# Editing a nanobody against UPF0235 protein A9Q83_06130

The target is UPF0235 protein A9Q83_06130, from Alphaproteobacteria.

Target sequence: MNEPYELCGAGVKLLVRLSPGSSANRMDGLYHQADGACRLRVKVTAVPEKGKANKALTKVLSKKLKIPARDMELISGQTDRNKTILITGNADQVMSELKLRFAEFS

Starting nanobody, numbered sequentially along the chain: QVQLVESGGGLVQAGGSLRLSCAASRSISSFYSIGWYRQAPGKQRELVADITKGGSTIYADSVKGRFTIARDNAKNTAYLQMNSLKPEDTAVYYCNALIEDSPYQELWGQGTQVTVSS

The predicted pose of the binder on its target:
């Protein structure tokens, strides 16, 4: 089963599909691409302008995944709905926490 | 602007060795990390090996003891030495770098095919 996160040397990469201008701020399931890639769908009410949606994304992720916002960096997709968030820290610990949160999510 | 070019892929018999290179178009001394991911048909992409600018390495469990990653800042190149290759190592190998610019940038190479025949 494909997961929306992967290891890297700096920690863990979280793969996201962002929907700005939505009716609520929430994690909204998994998005499976035809090529086998998996992304976490996130909806935010913020409009897609001047980084507002990106800031709202980080806030939703920090709250729902219980990972401090300061440990999250947008490393790809600044102007794209498909985004990659680097979660810095001990990779094994971050992976264990993500597995727990995604088990609760599903 | 920054480009990553992989080389060294190809066809090899099981038990053989290959060395992948990833050449960067600018100094890798400023890269936070550089490494390889691989993807076989129908499977999710997975980390193979990564090395930070501080020299810390991480390896997938499936390649530990067989693969070695190194970086040569003078040549702006990262190397993946792949020994004791198995058919299960068959995949497209992608170089990946994380550049600590403002903002951070993630870069991918175009990929190089590694095929291990039994």
């Amino acid at each position: 089963m494909n997961e929306p996160y992967e290891l890297c040397g700096a920690g863990v990469k979280l793969l996201v599909r962002l929907s700005p201008g939505s009716s609520a701020n929430r994690m909204d399931g998994l998005y499976h691409q035809a090529d086998g890639a998996c992304r976490l769908r996130v909806k935010v009410t913020a409009v897609p302008e001047k980084g507002k949606a990106n800031k709202a994304l980080t806030k939703v992720l920090s709250k729902k995944l219980k990972i401090p916002a300061r440990d999250m960096e947008l490393i790809s997709g600044q102007t794209d709905r498909n985004k990659t968030i680097l979660i810095t820290g001990n990779a094994d610990q971050v992976m264990s926490e993500l597995k727990l949160r995604f088990a609760e999510f599903s | 602007q920054v480009q990553l070019v992989e080389s060294g892929g190809g066809l090899v018999q099981a038990g053989g060795s290959l060395r992948l290179s990833c050449a960067a178009s600018r100094s890798i001394s400023s890269f936070y990390s550089i490494g390889w991911y691989r993807q076989a048909p129908g499977k999710q992409r997975e980390l193979v090996a990564d090395i930070t600018k501080g020299g810390s390495t991480i390896y997938a469990d499936s390649v530990k003891g067989r693969f070695t990653i190194a970086r040569d800042n003078a040549k702006n190149t990262a190397y993946l030495q792949m020994n004791s290759l198995k058919p299960e190592d068959t995949a497209v190998y992608y170089c990946n770098a994380l550049i600590e610019d403002s903002p951070y940038q993630e870069l991918w190479g175009q990929g190089t095919q590694v095929t291990v025949s039994s």

All structures and changes in binding here are predictions, not measurements.

## 1. Y104N

Does Y104N, in CDR3, hurt the starting nanobody's binding?

Yes, it is predicted to hurt. Tyr104 rests against the target's Glu73 and Ile75. Asparagine keeps the Ile75 contact and hydrogen-bonds to Glu73 and the Leu74 backbone, but these bonds apparently cannot replace a large nonpolar surface. The starting design remains the current lead.

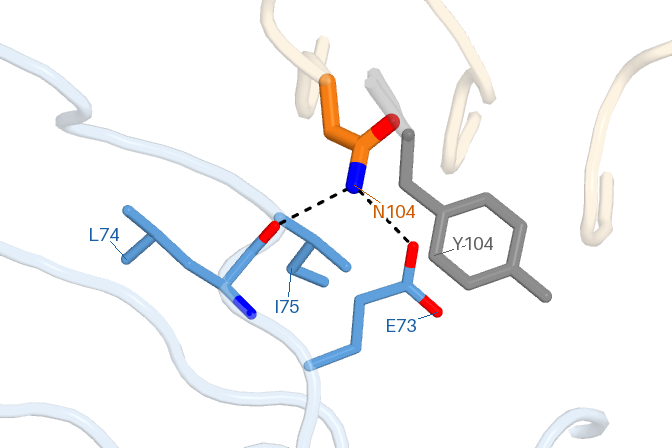
Y104N beside the target's Glu73, Leu74 and Ile75, with the old side chain gray, the new one orange and target residues blue. In every panel, a dashed line is a polar contact in that particular model; a bond that most other predictions lack is treated as absent in the text.

## 2. L98Y

Is L98Y, in CDR3, a help, a hindrance or neither?

A major predicted hindrance. Leu98 lies against the target's Ile75 and Leu86, while the tyrosine candidate has no reliable binding pose. This hydrophobic strand surface may not accommodate a long, polar-tipped ring here. Leu98 stays.

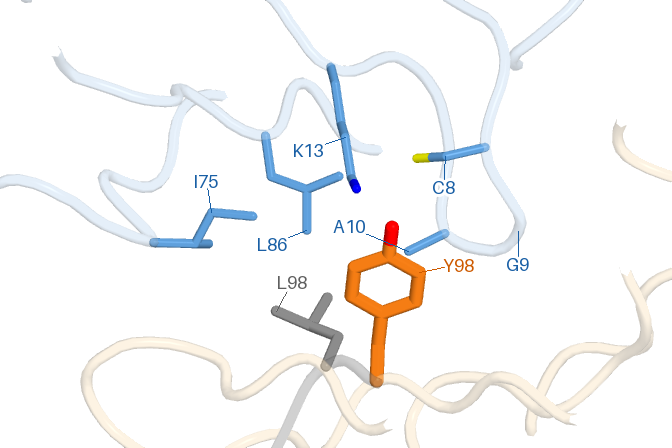
L98Y with the target's Cys8, Gly9, Ala10, Lys13, Ile75 and Leu86.

## 3. S33Y

Does S33Y, in CDR1, improve complementarity with the target?

Yes, predicted binding improves. Ser33 makes no consistent contact, whereas tyrosine covers the target's Cys8, Gly9 and Ala10 loop and hydrogen-bonds to Lys13. The ring probably fills space that serine leaves empty. This candidate becomes the current lead.

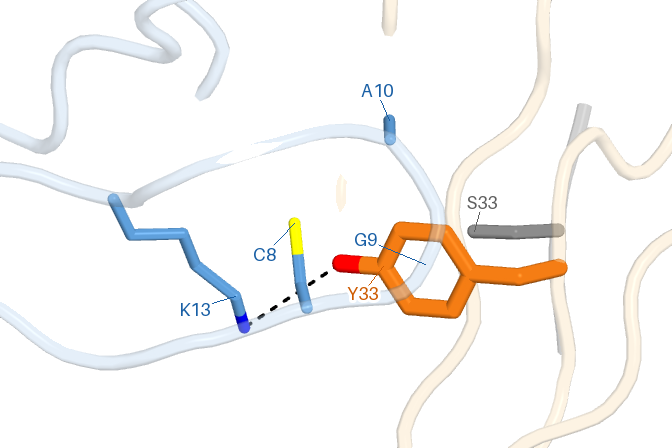
S33Y with the target's Cys8, Gly9, Ala10 and Lys13.

## 4. Y33Q

Will Y33Q let the binder engage the target more strongly?

No, much less strongly in the prediction. Glutamine touches the same loop, trading the Lys13 hydrogen bond for bonds to the Gly9 and Ala10 backbone. The binder's Tyr37 and Leu47 also lose hold of the target's Leu7. A flexible amide seems a poor substitute for a flat ring, and Tyr33 stays.

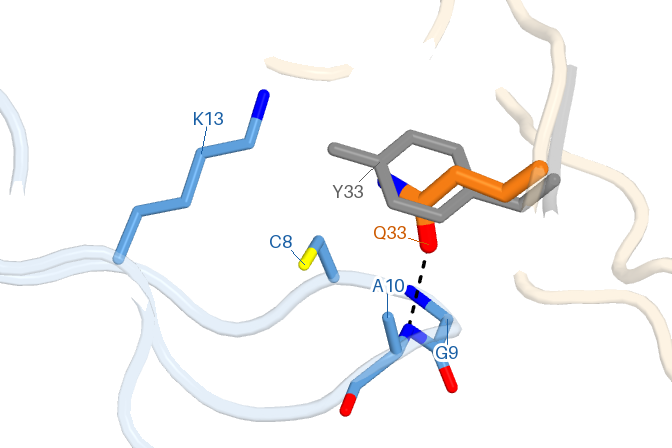
Y33Q with the target's Cys8, Gly9, Ala10 and Lys13.

## 5. Y104L

Does Y104L weaken binding?

No, predicted binding is essentially unchanged. Leucine keeps tyrosine's contact with the target's Ile75 and also touches Glu73, though the binder's Tyr33 loses its bond to the target's Lys13. Nonpolar bulk appears sufficient here. The current lead keeps Tyr104.

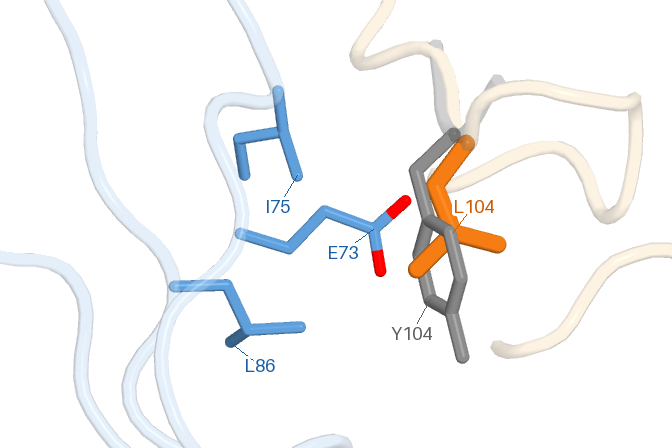
Y104L with the target's Glu73, Ile75 and Leu86.

## 6. Y104I and E106V

What is the verdict on Y104I with E106V, both in CDR3?

Together they are predicted to be a serious hindrance, with no dependable pose. In the current lead, both residues touch the target's Ile75, and Glu106 adds a backbone-to-backbone hydrogen bond to it and a salt bridge to Lys13. Valine cannot form that bridge, but this candidate cannot separate the two edits. Neither is kept.

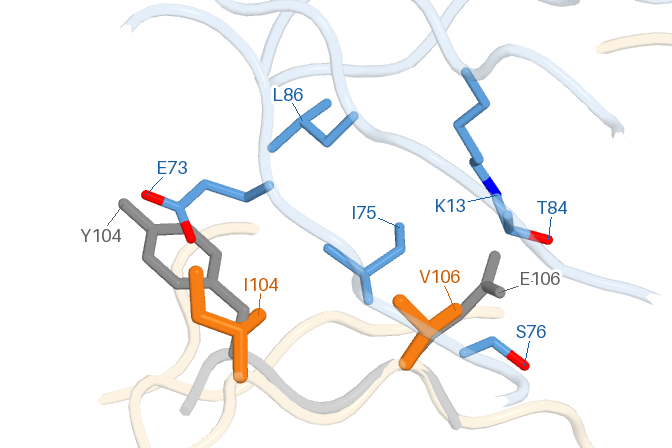
Y104I and E106V laid onto the earlier design's pose, with the target's Lys13, Glu73, Ile75, Ser76, Thr84 and Leu86.

## 7. Y32H and E106F

Do Y32H, in CDR1, and E106F improve the fit?

No, computed binding worsens sharply, and the pose becomes uncertain. Histidine replaces a tyrosine that touches the target's Ala10, while phenylalanine removes the charge paired with Lys13. Either could contribute, and both are dropped.

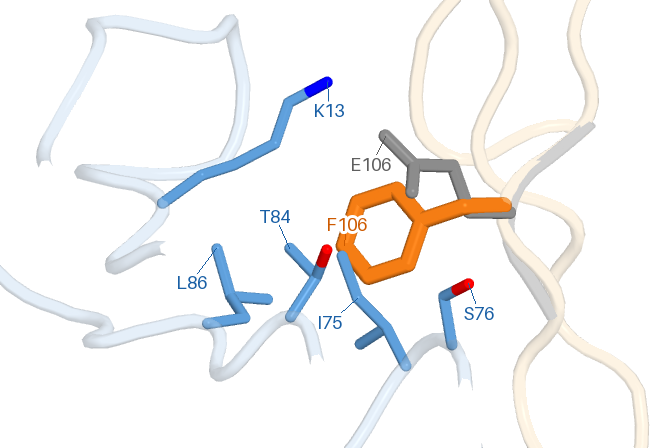
E106F laid onto the earlier design's pose, with the target's Lys13, Ile75, Ser76, Thr84 and Leu86.

## 8. T52Q and E100K

Will T52Q in CDR2 and E100K in CDR3 strengthen the binder's hold?

Yes, it is expected to be stronger. Thr52 only grazes the target's Gly9, while the longer glutamine settles against it. Position 100 makes no lasting contact with either charge. The gain belongs to the pair, and both edits enter the current lead.

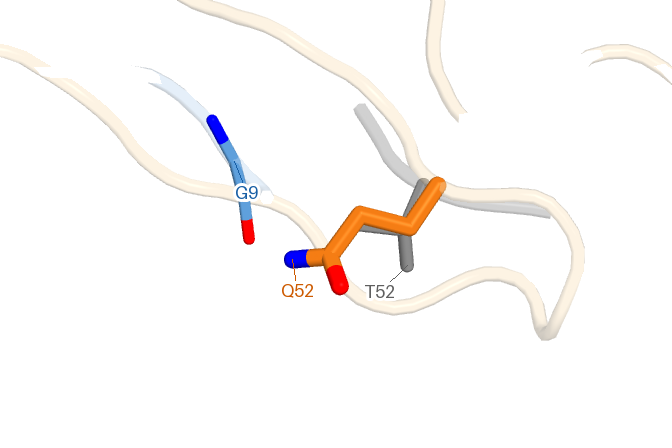
T52Q with the target's Gly9.

## 9. L98I

Does L98I hurt binding?

Yes, modelled binding is weaker. Leucine touches the target's Ile75, and isoleucine touches both Ile75 and Leu86, so the contacts do not explain the loss. With tyrosine also disfavored, this site may need leucine's particular shape. Leu98 stays.

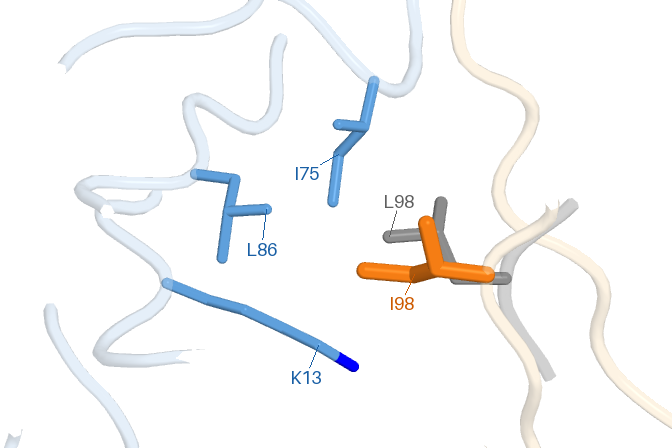
L98I with the target's Lys13, Ile75 and Leu86.

## 10. Y104I

Is Y104I alone a help, a hindrance or neither?

Neither, really, according to the prediction. Isoleucine meets the target's Glu73 and Ile75 just as tyrosine does. This supports a general preference for nonpolar bulk here, and points to E106V as the likely problem in candidate 6. The current lead is unchanged.

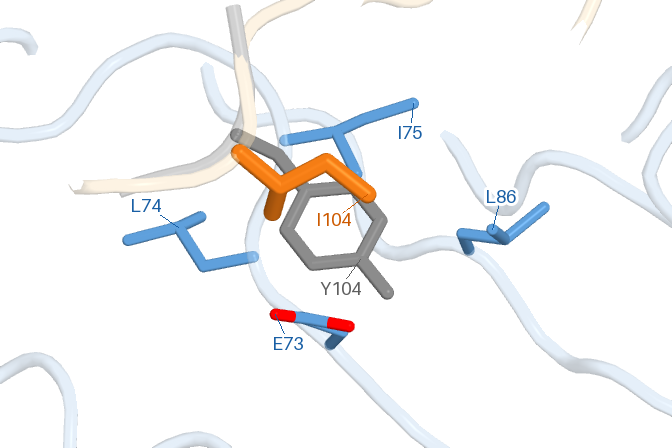
Y104I with the target's Glu73, Leu74, Ile75 and Leu86.

## 11. Q52T

Does the reversal Q52T improve complementarity?

No, predicted binding worsens. Both residues touch the target's Gly9, so the contacts give no clear reason, though glutamine's reach may help. Because the binder's Lys100 is still present, this candidate shows that Gln52 contributes in its own right. It is retained.

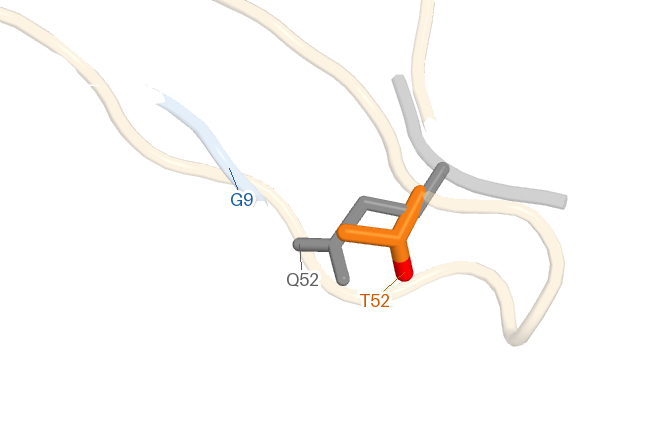
Q52T with the target's Gly9.

## 12. E106F

Will E106F alone let the binder engage more strongly?

No, it is predicted to engage far less strongly, and no trustworthy pose emerges. Glu106 pairs with the target's Lys13 while lying along Ile75. Phenylalanine offers nonpolar surface but no charge, so the lost salt bridge is a likely cause. This edit could account for candidate 7, leaving the effect of Y32H unknown. Glu106 stays.

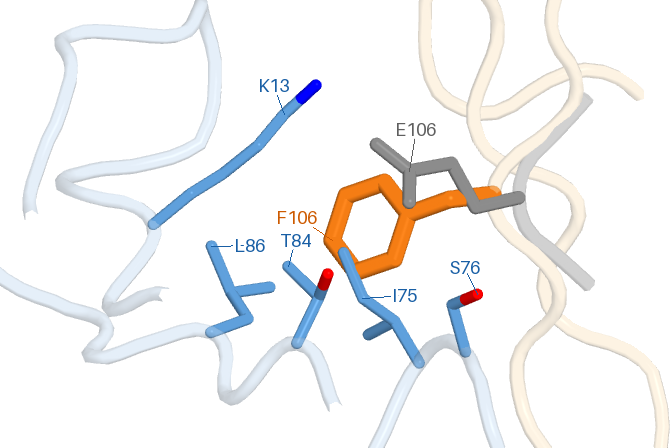
E106F laid onto the earlier design's pose, with the target's Lys13, Ile75, Ser76, Thr84 and Leu86.

## 13. D50T

Does D50T, in CDR2, harm binding?

Yes, the prediction is for weaker binding. Asp50 hydrogen-bonds to the backbone of the target's Gly9, which threonine merely touches. The binder's Asn96 and Glu106 also lose hydrogen bonds to the target's Lys13 and Ile75, respectively. Asp50 may help align the wider interface, and it stays.

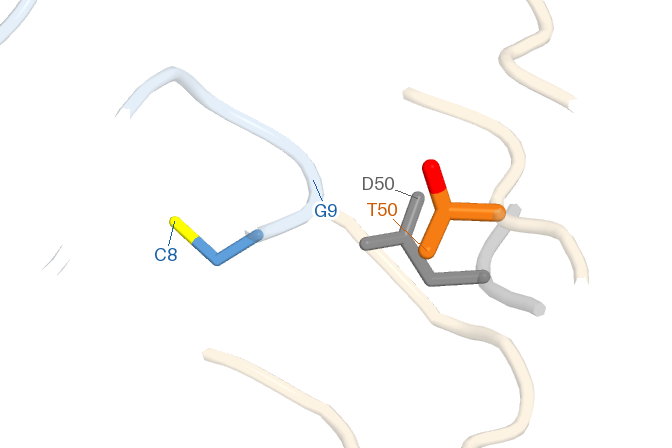
D50T with the target's Cys8 and Gly9.

## 14. I58T

What is the verdict on I58T, in CDR2?

A predicted help. Ile58 leans on the target's Leu7, whereas threonine sits against Gly9. The binder's Leu47 gains contact with the target's Cys8, while Gln52 stops packing against Gly9. A smaller, more polar side chain may suit the loop's exposed backbone. This candidate becomes the current lead.

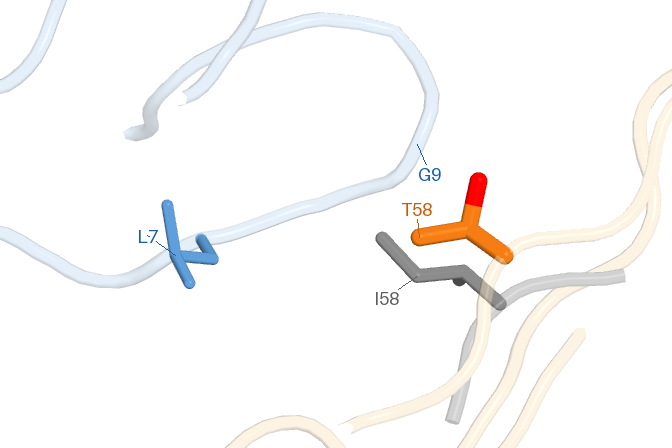
I58T with the target's Leu7 and Gly9.

## 15. Y33W

Does Y33W improve complementarity?

Not appreciably, as computed binding is about the same. Tyrosine touches the target's Cys8 and Ala10, and tryptophan extends this to Lys13, Ile75 and Leu86. Either ring seems to cover the loop adequately, and the extra contacts bring no clear gain. Tyr33 stays.

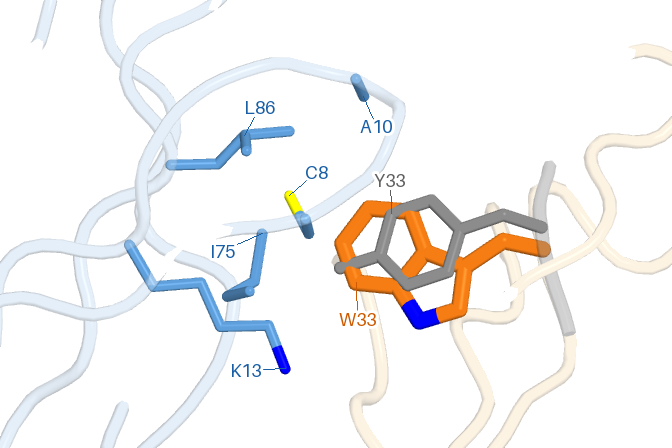
Y33W with the target's Cys8, Ala10, Lys13, Ile75 and Leu86.

## 16. Y33F and E106R

Will Y33F with E106R make the binder engage more strongly?

No, predicted binding is far weaker, with no well-defined pose. Phenylalanine removes the hydroxyl from the ring that covers the target's Cys8 and Ala10. Arginine puts a positive charge where glutamate pairs with the target's Lys13. Repulsion is plausible, but neither edit is tested alone, and neither is kept.

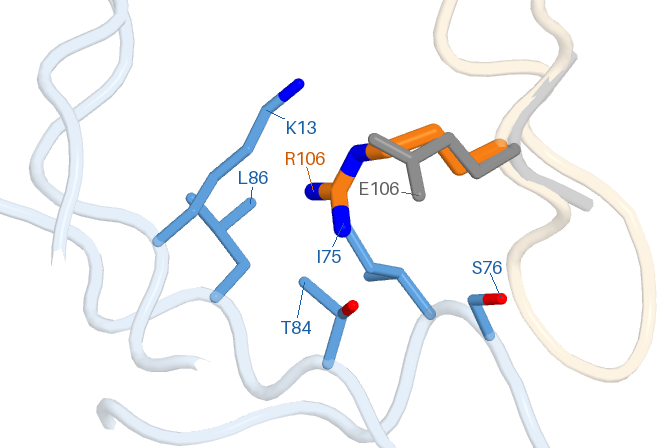
E106R laid onto the earlier design's pose, with the target's Lys13, Ile75, Ser76, Thr84 and Leu86.

## What this target wants

The best design is candidate 14, carrying S33Y, T52Q, I58T and E100K. It has a confidently modelled interface and is predicted to bind far better than the starting nanobody.

Final sequence: QVQLVESGGGLVQAGGSLRLSCAASRSISSFYYIGWYRQAPGKQRELVADIQKGGSTTYADSVKGRFTIARDNAKNTAYLQMNSLKPEDTAVYYCNALIKDSPYQELWGQGTQVTVSS

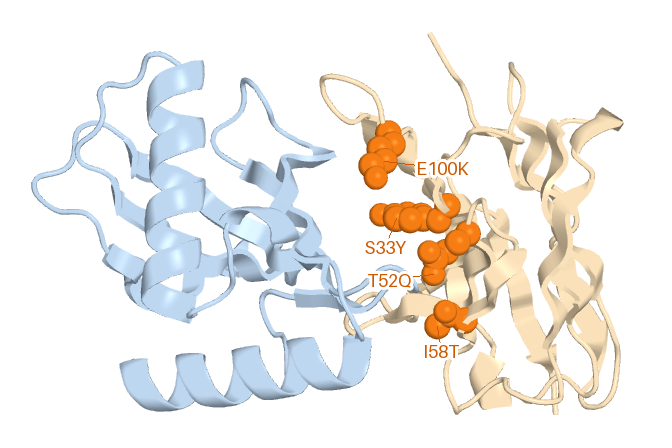
The final complex, with the target pale blue, the binder pale orange and side chains that differ from the start as orange spheres.

Against the target's Cys8 to Ala10 loop, the predictions favor tyrosine or tryptophan at binder position 33 and threonine at 58. They also favor Asp50 and Gln52, which both hydrogen-bond to the target's Gly9 backbone in the final model. Along the strand bearing the target's Ile75, they favor leucine at binder position 98, a sizeable nonpolar residue at 104, and Glu106 to pair with the target's Lys13.

The binder's Tyr37, Gln44, Arg45 and Leu47 hold the target's N-terminal stretch, Asn96 bonds to its Lys13, and Pro103 touches its Gln78. None of these binder positions is varied, and the value of Lys100 alone is unknown.

The predictions argue against serine or glutamine at 33, threonine at 50 or 52, tyrosine or isoleucine at 98, and asparagine at 104. Above all, they favor keeping Glu106, since every candidate that replaces it loses a reliable pose.